# Binder substitutions against a DUF2059 domain-containing protein

Target sequence: MTIFTGLKRFGAGMIVASSLAVASNAALAQELSDEHLAAARAAITALKSTDQFDAVIPGTAEQLKVNLIRANGDLQEIISATIDEEALKIVPRRSDLEKEAAAIYAKSFTKEELTAIADFYNSPAGKKLIDNGPLVTRELIKSAEIWSAGIARDLAENTNLALQKKIGERPKVQDEAKP

Starting minibinder sequence: SMDKAFEKLMEKVEERFEKSDVSEEDQEDFKEDLKEAFDAIKEDIEKTDDARVINTLINLLLILFQNNYADILEEDKELKEDVIDFFMLLVKLV

Computed backbone of the complex, before any changes:
């Protein structure tokens, strides 16, 4: 049996509400222009700040399969096929999150700031920072863990020695409340 | 290109199947489903400019393929890695 029989997908019709750029005072509640939202989308793309959410629909579909099949083991094939079909139909809804992300960024940053962000992260150095960031962060965390363990060990040892000089005995290390 | 990457995957699949006990029927289904997934991805690229939607589709199709062919892929980890690497390459190219 092929899992892709009759695969035909059209992006859900995108209803793009007409945006109205309304000039107002410098209040944070100003309406967002199409140009401001476009700058936000460019910055989000350059940052790859929402790329991780591409796995949400597939992951949710798999979790639903696990849950329904566990409760209905004799229906495994029809449950899996039905979930696959429905997941494929809702894939275009990934664009709804991107629209919300654009609005979030546009409320926090000016159009000029978003353009500057996009320009930097599209540069060679900016791309390298995005692409290598997870590895650099993981290596830094590992180094910080080694450093932290040494700090904890040395502080405890030095404190015990200092307390012995002051009170003539080692403190208890158990964290127990008095009755 | 995507087409060249797919051709390389199909060559690796044929090489792995020459060494396997997988039936000829299952081999053809496996290859047919890979082609259908690749064609579906190419079709969506032509119809939408939203890379997030395309990459969501790629992620979903990889999971569906791995589930349908779990028996084959669990017995041949190199083939499994080649399939995963192909879909992840498509994500990079989009």
């Amino acid at each position: 049996m092929t899992i892709f029989t009759g695969l035909k997908r059209f992006g859900a019709g995108m209803i793009v509400a007409s945006s109205l750029a309304v000039a107002s005072n410098a209040a944070l509640a100003q309406e967002l222009s199409d140009e401001h939202l476009a700058a936000a989308r460019a910055a989000i793309t350059a940052l790859k700040s929402t790329d991780q959410f591409d796995a949400v629909i597939p992951g949710t579909a798999e979790q639903l399969k696990v849950n329904l099949i566990r409760a209905n083991g004799d229906l495994q094939e029809i449950i899996s096929a039905t979930i696959d079909e429905e997941a494929l139909k809702i894939v275009p809804r990934r664009s709804d999150l991107e629209k919300e992300a654009a609005a979030i960024y546009a409320k926090s940053f000016t159009k000029e700031e978003l353009t500057a962000i996009a320009d930097f992260y599209n540069s060679p150095a900016g791309k390298k920072l995005i692409d290598n960031g997870p590895l650099v962060t993981r290596e830094l965390i590992k180094s910080a863990e080694i450093w932290s363990a040494g700090i904890a060990r040395d502080l405890a040892e030095n404190t015990n020695l200092a307390l012995q000089k002051k009170i003539g005995e080692r403190p208890k290390v158990q964290d127990e409340a008095k009755p | 290109s995507m087409d060249k990457a797919f051709e390389k995957l199909m060559e690796k699949v044929e090489e792995r199947f020459e060494k396997s006990d997988v039936s000829e029927e299952d081999q053809e289904d496996f290859k047919e489903d890979l082609k259908e997934a690749f064609d579906a991805i190419k079709e969506d690229i032509e119809k939408t400019d939203d890379a997030r939607v395309i990459n969501t589709l790629i992620n979903l199709l990889l999971i569906l393929f791995q589930n349908n062919y779990a028996d084959i892929l669990e017995e041949d980890k190199e083939l499994k890695e080649d399939v995963i690497d192909f879909f992840m390459l498509l994500v990079k190219l989009v």

Every structure and every effect on binding described here is a computed prediction, not a measurement.

## T56L

Binder T56, in helix 3, hydrogen-bonds to the backbone of target D54 and rests against I57, V91 and R94. Is T56L expected to raise, lower or preserve binding?

Prediction: It lowers binding sharply. The candidate has no reliable bound arrangement, so the starting design remains the parent sequence. Leucine is larger and has no hydroxyl, so it probably loses the hydrogen bond and crowds the site.

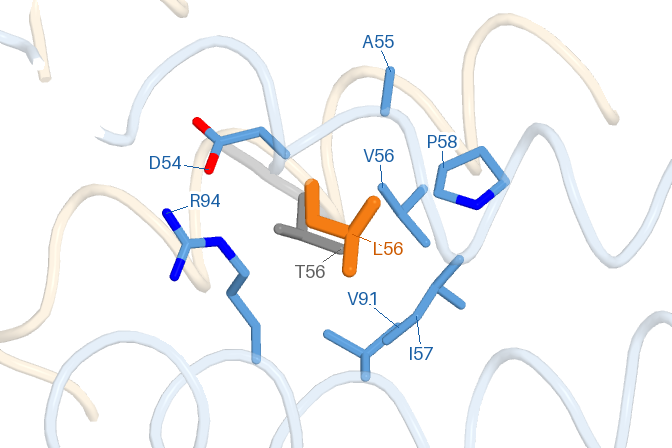
T56L laid onto the earlier pose, with the old side chain gray, the new one orange and target residues, including D54, I57, V91 and R94, blue. Dashes in these pictures mark polar contacts in a single prediction; some don't hold up in repeat predictions, and the text doesn't count them.

## R52H

Binder R52, in helix 3, forms salt bridges with target D51 and D54 and touches E98 and the like-charged R94. Should the R52H candidate bind more tightly or more loosely than the parent sequence?

Prediction: More tightly. Histidine keeps the same neighbours and hydrogen-bonds to target D54, R94 and E98. A compact, mostly neutral ring that both donates and accepts hydrogen bonds plausibly suits this patch of mixed charge. R52H is carried forward.

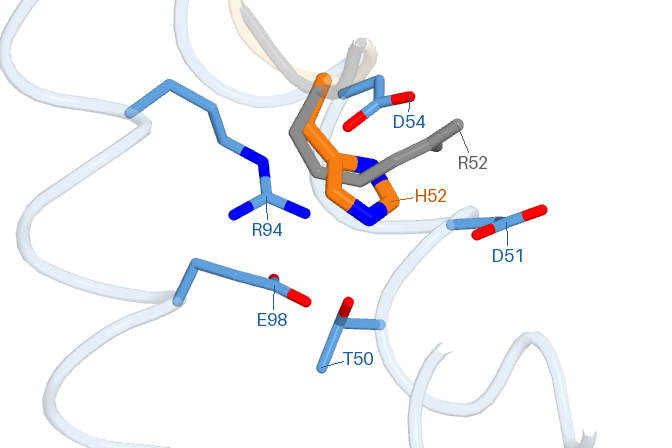
R52H among target T50, D51, D54, R94 and E98.

## V53E

Binder V53, in helix 3, sits against target P92 and S95. Is V53E an upgrade over the parent sequence for predicted binding?

Prediction: No, it is a large downgrade. No dependable complex emerges, and valine stays. Glutamate probably pays a high price for shedding water to lie against proline.

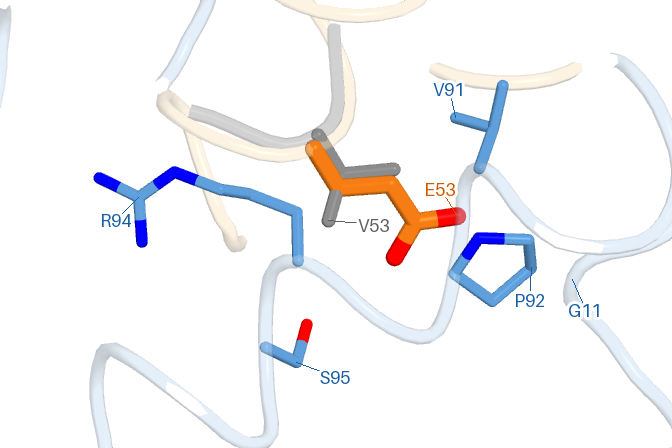
V53E beside target V91, P92, R94 and S95.

## H52Y

Binder H52 touches target D51 and hydrogen-bonds to D54, R94 and E98. Is the computed effect of H52Y on affinity positive, negative or null?

Prediction: Negative. Tyrosine hydrogen-bonds to target T45 and E98 and still touches R94, but leaves D51 and D54. Binder N55 and T56 also lose their respective contact and hydrogen bond with target D54, suggesting that the larger ring pushes this stretch of helix away. Histidine is retained.

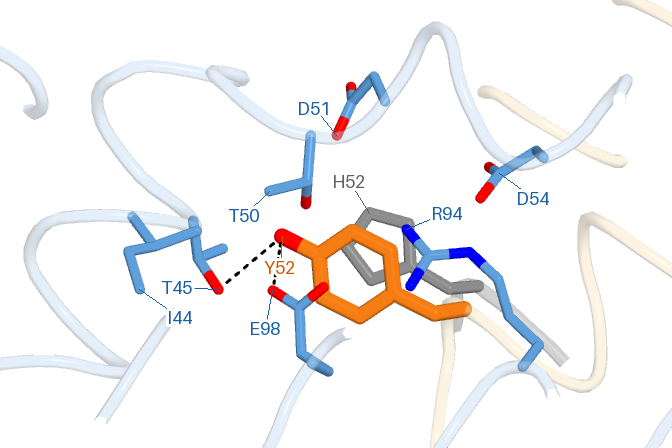
H52Y with target T45, D51, D54, R94 and E98.

## V53K

Lysine replaces binder V53, the neighbour of target P92 and S95. Is modelled binding tighter or looser after V53K?

Prediction: Much looser. The binder cannot be placed with confidence, and valine stays. Since both charges fare badly, the likely trouble is a long, charged side chain where a compact nonpolar one fits.

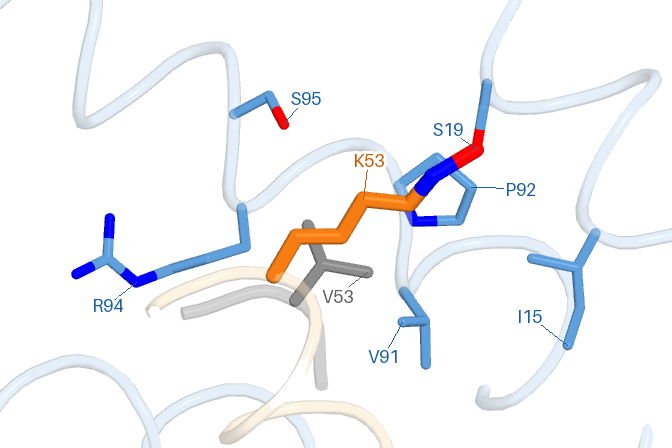
V53K near target V91, P92, R94 and S95.

## E36L+L61K

Binder E36, in helix 2, touches target F4 and forms a salt bridge with K8. Binder L61, in helix 3, lies against target F4 and L7. Is E36L+L61K an upgrade?

Prediction: No, a severe downgrade. The pair yields no trustworthy pose and is dropped. Removing the salt bridge and putting a charge beside hydrophobic residues could each be costly, but their effects cannot be separated here.

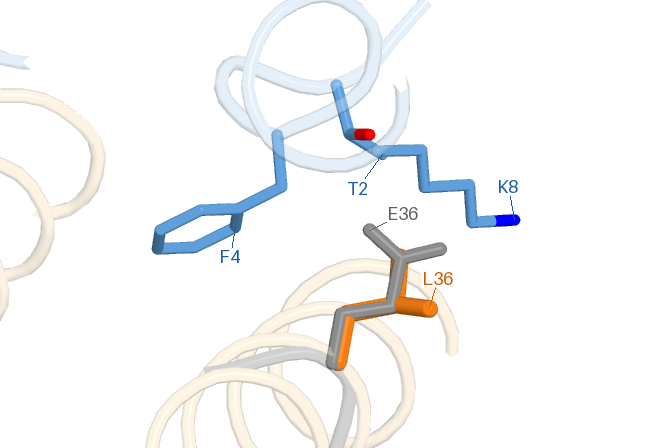
E36L laid onto the earlier pose, with target T2, F4 and K8.

## L64M

Binder L64, in helix 3, contacts target D84. Is L64M expected to raise, lower or preserve binding?

Prediction: It raises binding substantially. Methionine keeps the contact with target D84 and also reaches F4. Its flexible, unbranched chain probably fills space that leucine's forked end fits less well. L64M joins R52H in the parent sequence.

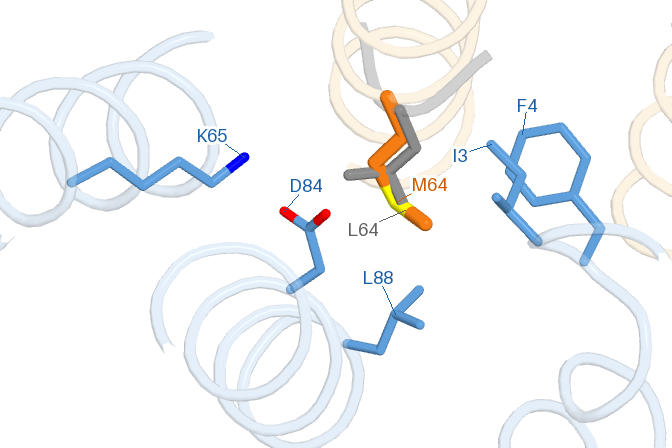
L64M among target I3, F4, K65, D84 and L88.

## N55R+N59F

In helix 3, binder N55 rests on target D54, while binder N59 only grazes target D54, A55 and P58. Should N55R+N59F bind more tightly or more loosely than the parent sequence?

Prediction: More tightly. The arginine forms salt bridges with target D51 and D54, and the phenylalanine lies against D54 and P58. The pose shifts, separating binder D33 and F65 from target F4, and binder L61 from target L7. The new charge pairing and packing seem to outweigh those losses, although neither substitution can be credited alone. Both are carried forward.

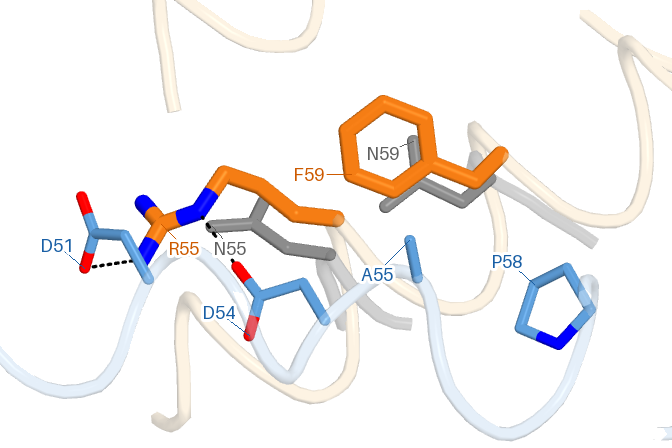
N55R+N59F facing target D51, D54, A55 and P58.

## H52E+V53L

Binder H52 hydrogen-bonds to target D54, R94 and E98, and binder V53 now nestles among target V91, P92, R94 and S95. Is H52E+V53L an upgrade over the parent sequence for predicted binding?

Prediction: No, it is a major downgrade. The glutamate finds a salt bridge with target R41, but loses histidine's hydrogen bonds and sits near the negative E98. The leucine trades target V91 for I15, and the binder shifts so that its D29 meets target M1 and T2. Lost hydrogen bonds, repulsion and extra bulk may all contribute. Neither substitution is kept.

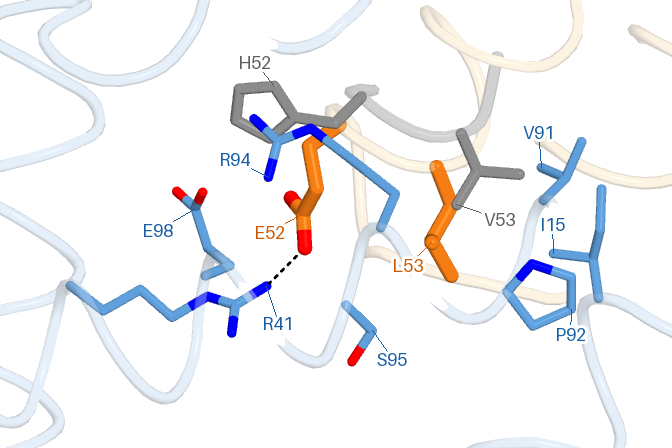
H52E+V53L with target I15, R41, P92, R94, S95 and E98.

## L57A+M64L

Binder L57, in helix 3, lightly brushes target L7, L88 and V91. Binder M64 now contacts target I3, D84 and L88. Is the computed effect of L57A+M64L on affinity positive, negative or null?

Prediction: Strongly negative. The alanine only skims target V91, and the leucine at 64 keeps just D84. In the altered pose, binder D33 meets target T2 and binder H52 meets target T50, evidently without making up the difference. Thinner hydrophobic packing around target L88 is a likely cause. The parent sequence stands.

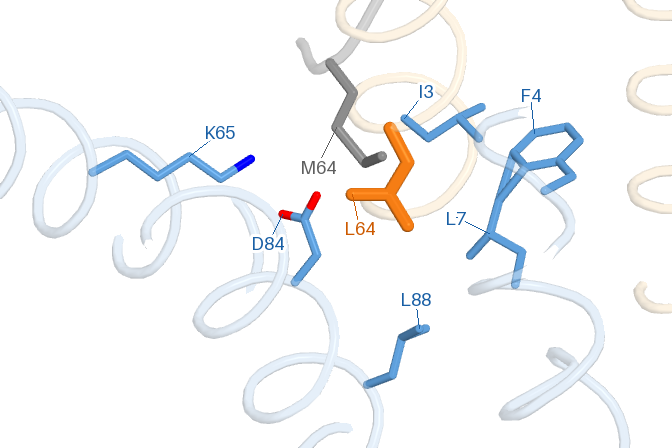
M64L near target I3, F4, L7, D84 and L88.

## D44Q

Binder D44, in helix 2, has no consistent contact with the target. Is modelled binding tighter or looser after D44Q?

Prediction: Neither, really. Glutamine just grazes target M14, and a change in pose brings binder D29 against target T2. The position seems too peripheral for the lost charge to matter, and D44Q is not adopted.

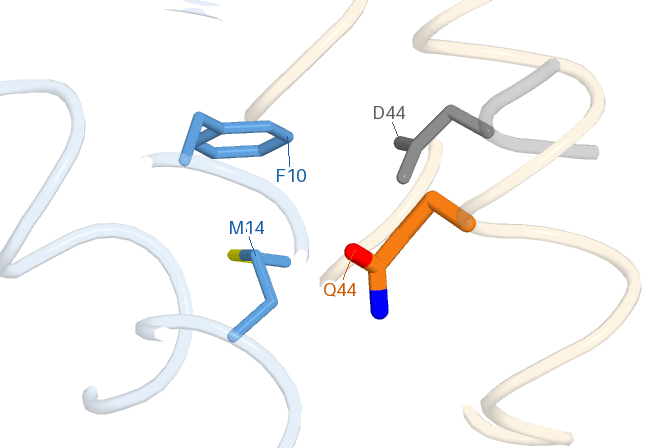
D44Q near target F10 and M14.

## M64L

Binder M64, in contact with target I3, D84 and L88, returns to leucine with no accompanying change. Is M64L an upgrade?

Prediction: No, a downgrade. The binder shifts, and leucine touches target F4 and D84 but misses I3 and L88. This again points to methionine's reach, and methionine stays. The loss is smaller than with L57A+M64L, suggesting that L57A adds a cost of its own in that pair.

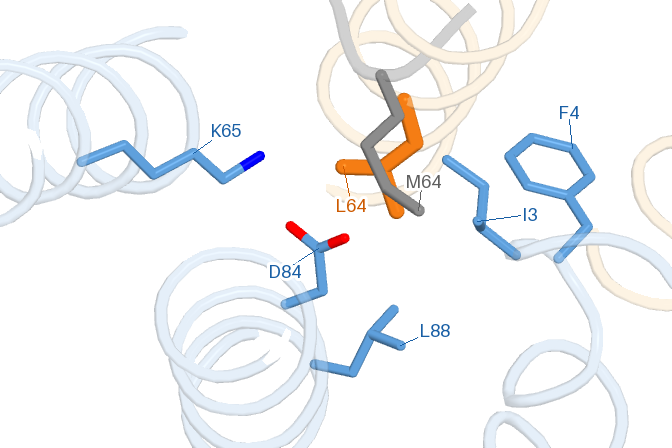
M64L with target I3, F4, K65, D84 and L88.

## E36D+L57E

Binder E36 lies against target F4, and binder L57 makes glancing contact with target L7, L88 and V91. Is E36D+L57E expected to raise, lower or preserve binding?

Prediction: It roughly preserves binding. The pose adjusts, with the aspartate still on target F4 and the glutamate just reaching V91. Position 57 may be exposed enough for a charge to stay in water, though the two substitutions could also offset each other. Neither is carried forward.

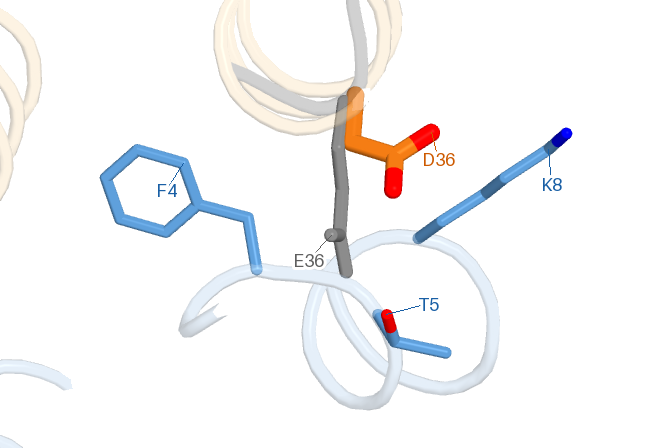
E36D beside target F4, T5 and K8, with the old binder laid onto the new pose.

## R55S+L61M

Binder R55 forms salt bridges with target D51 and D54, while binder L61 touches target F4. Should R55S+L61M bind more tightly or more loosely than the parent sequence?

Prediction: Far more loosely. No convincing bound structure results, and the pair is discarded. Serine cannot replace the salt bridges, which is a plausible cause, but L61M may share the responsibility.

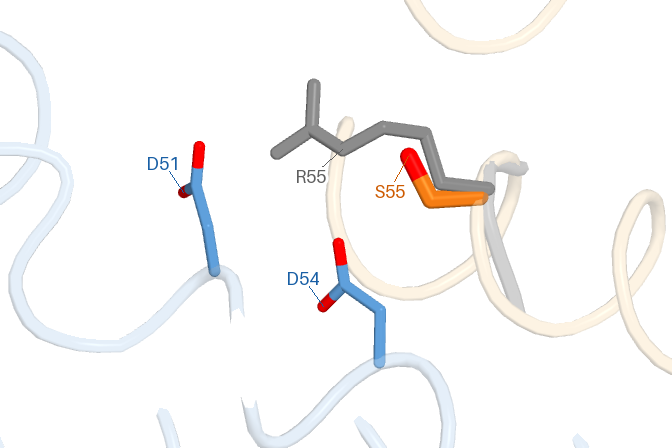
R55S laid onto the earlier pose, beside target D51 and D54.

## T48L

Binder T48 sits in a loop and makes no lasting contact with the target. Is T48L an upgrade over the parent sequence for predicted binding?

Prediction: No, it is a sideways move. Leucine gains a contact with target I15, but a hydrophobic touch at the rim apparently adds little. Threonine remains.

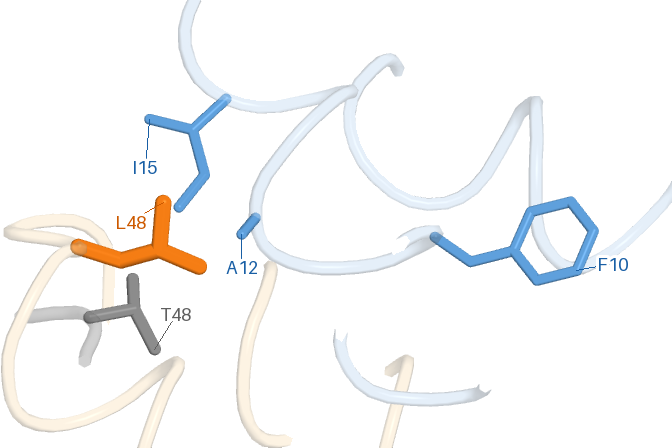
T48L near target F10, A12 and I15.

## M64Y

An aromatic ring replaces binder M64, which lies among target I3, D84 and L88. Is the computed effect of M64Y on affinity positive, negative or null?

Prediction: Negative. Despite its size, tyrosine only skims target I3 and D84 and loses L88. A rigid ring probably cannot follow this surface as methionine does, so the parent sequence is unchanged.

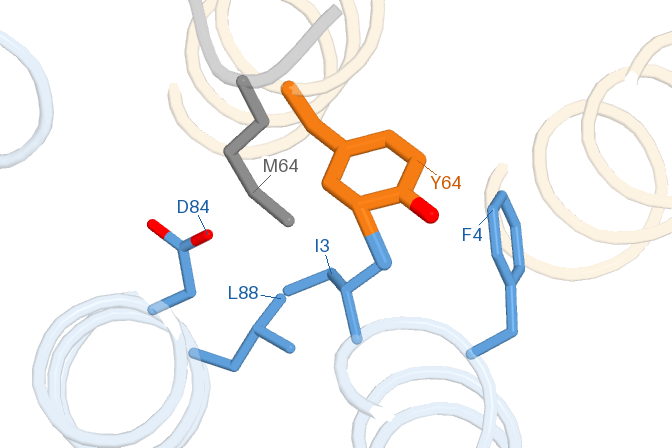
M64Y among target I3, F4, D84 and L88.

## A37R+A40M

In helix 2, binder A37 rests against target F4, and binder A40 lightly brushes target L7. Is modelled binding tighter or looser after A37R+A40M?

Prediction: Neither, really. The arginine holds no lasting contact with the target, and the methionine only grazes target L88. This edge of the interface seems to have room for longer side chains without gaining much from them. Both alanines stay in the parent sequence.

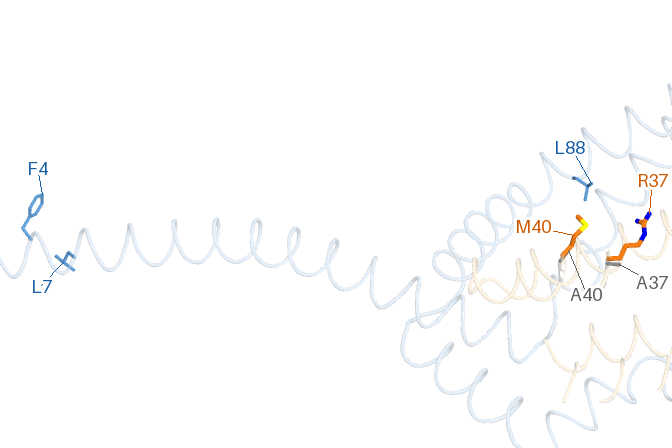
A37R+A40M near target F4, L7 and L88.

## L57Q

Binder L57 lies just within reach of target L7, L88 and V91. Is L57Q an upgrade?

Prediction: No, a downgrade. Glutamine keeps only a faint contact with target V91, and leucine is retained. The contacts do not explain why glutamine is costly when glutamate, alongside E36D, is tolerated.

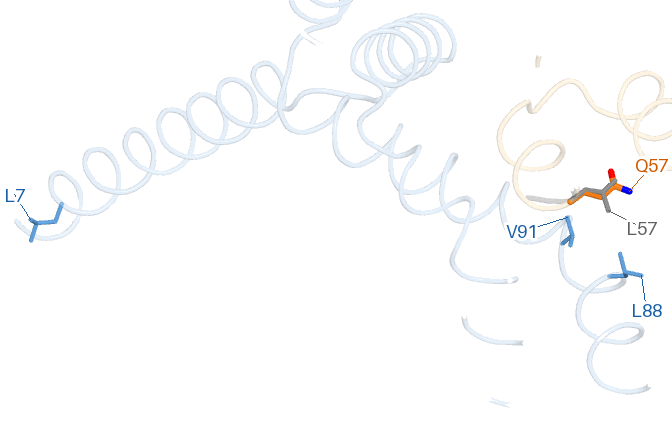
L57Q near target L7, L88 and V91.

## The design and its interface

The best candidate overall is R52H+N55R+N59F+L64M. It is predicted to bind far better than the starting design, and its interface is modelled with confidence.

Final sequence: SMDKAFEKLMEKVEERFEKSDVSEEDQEDFKEDLKEAFDAIKEDIEKTDDAHVIRTLIFLLLIMFQNNYADILEEDKELKEDVIDFFMLLVKLV

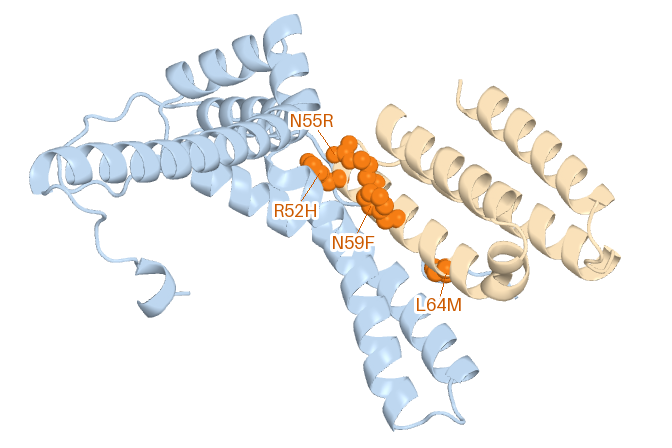
The whole final complex, with the target pale blue, the binder pale orange and the side chains of R52H+N55R+N59F+L64M as orange spheres.

The predictions favour an interface carried by binder helix 3. Facing the charged patch of target D51, D54, R94 and E98, they prefer a compact, hydrogen-bonding histidine at binder position 52 over arginine or tyrosine. Beside it, they favour a small nonpolar valine at 53 and a threonine at 56 that can bond to the backbone of target D54. Binder R55 and F59 are favoured as a pair, the first bridging to the target's aspartates and the second covering target P58.

Farther along the helix, position 64 does best with a flexible methionine that reaches target I3, D84 and L88. Binder L60, L61 and I63 supply further nonpolar packing, and binder N67 hydrogen-bonds to target E62, though no candidate isolates their contributions.

The predictions argue against either charge at binder position 53, leucine at 56, glutamine at 57, and leucine or tyrosine at 64. The pairs E36L+L61K, H52E+V53L, R55S+L61M and L57A+M64L are also best avoided. Substitutions tried at the binder's rim, at positions 37, 40, 44 and 48, leave predicted binding about where it is.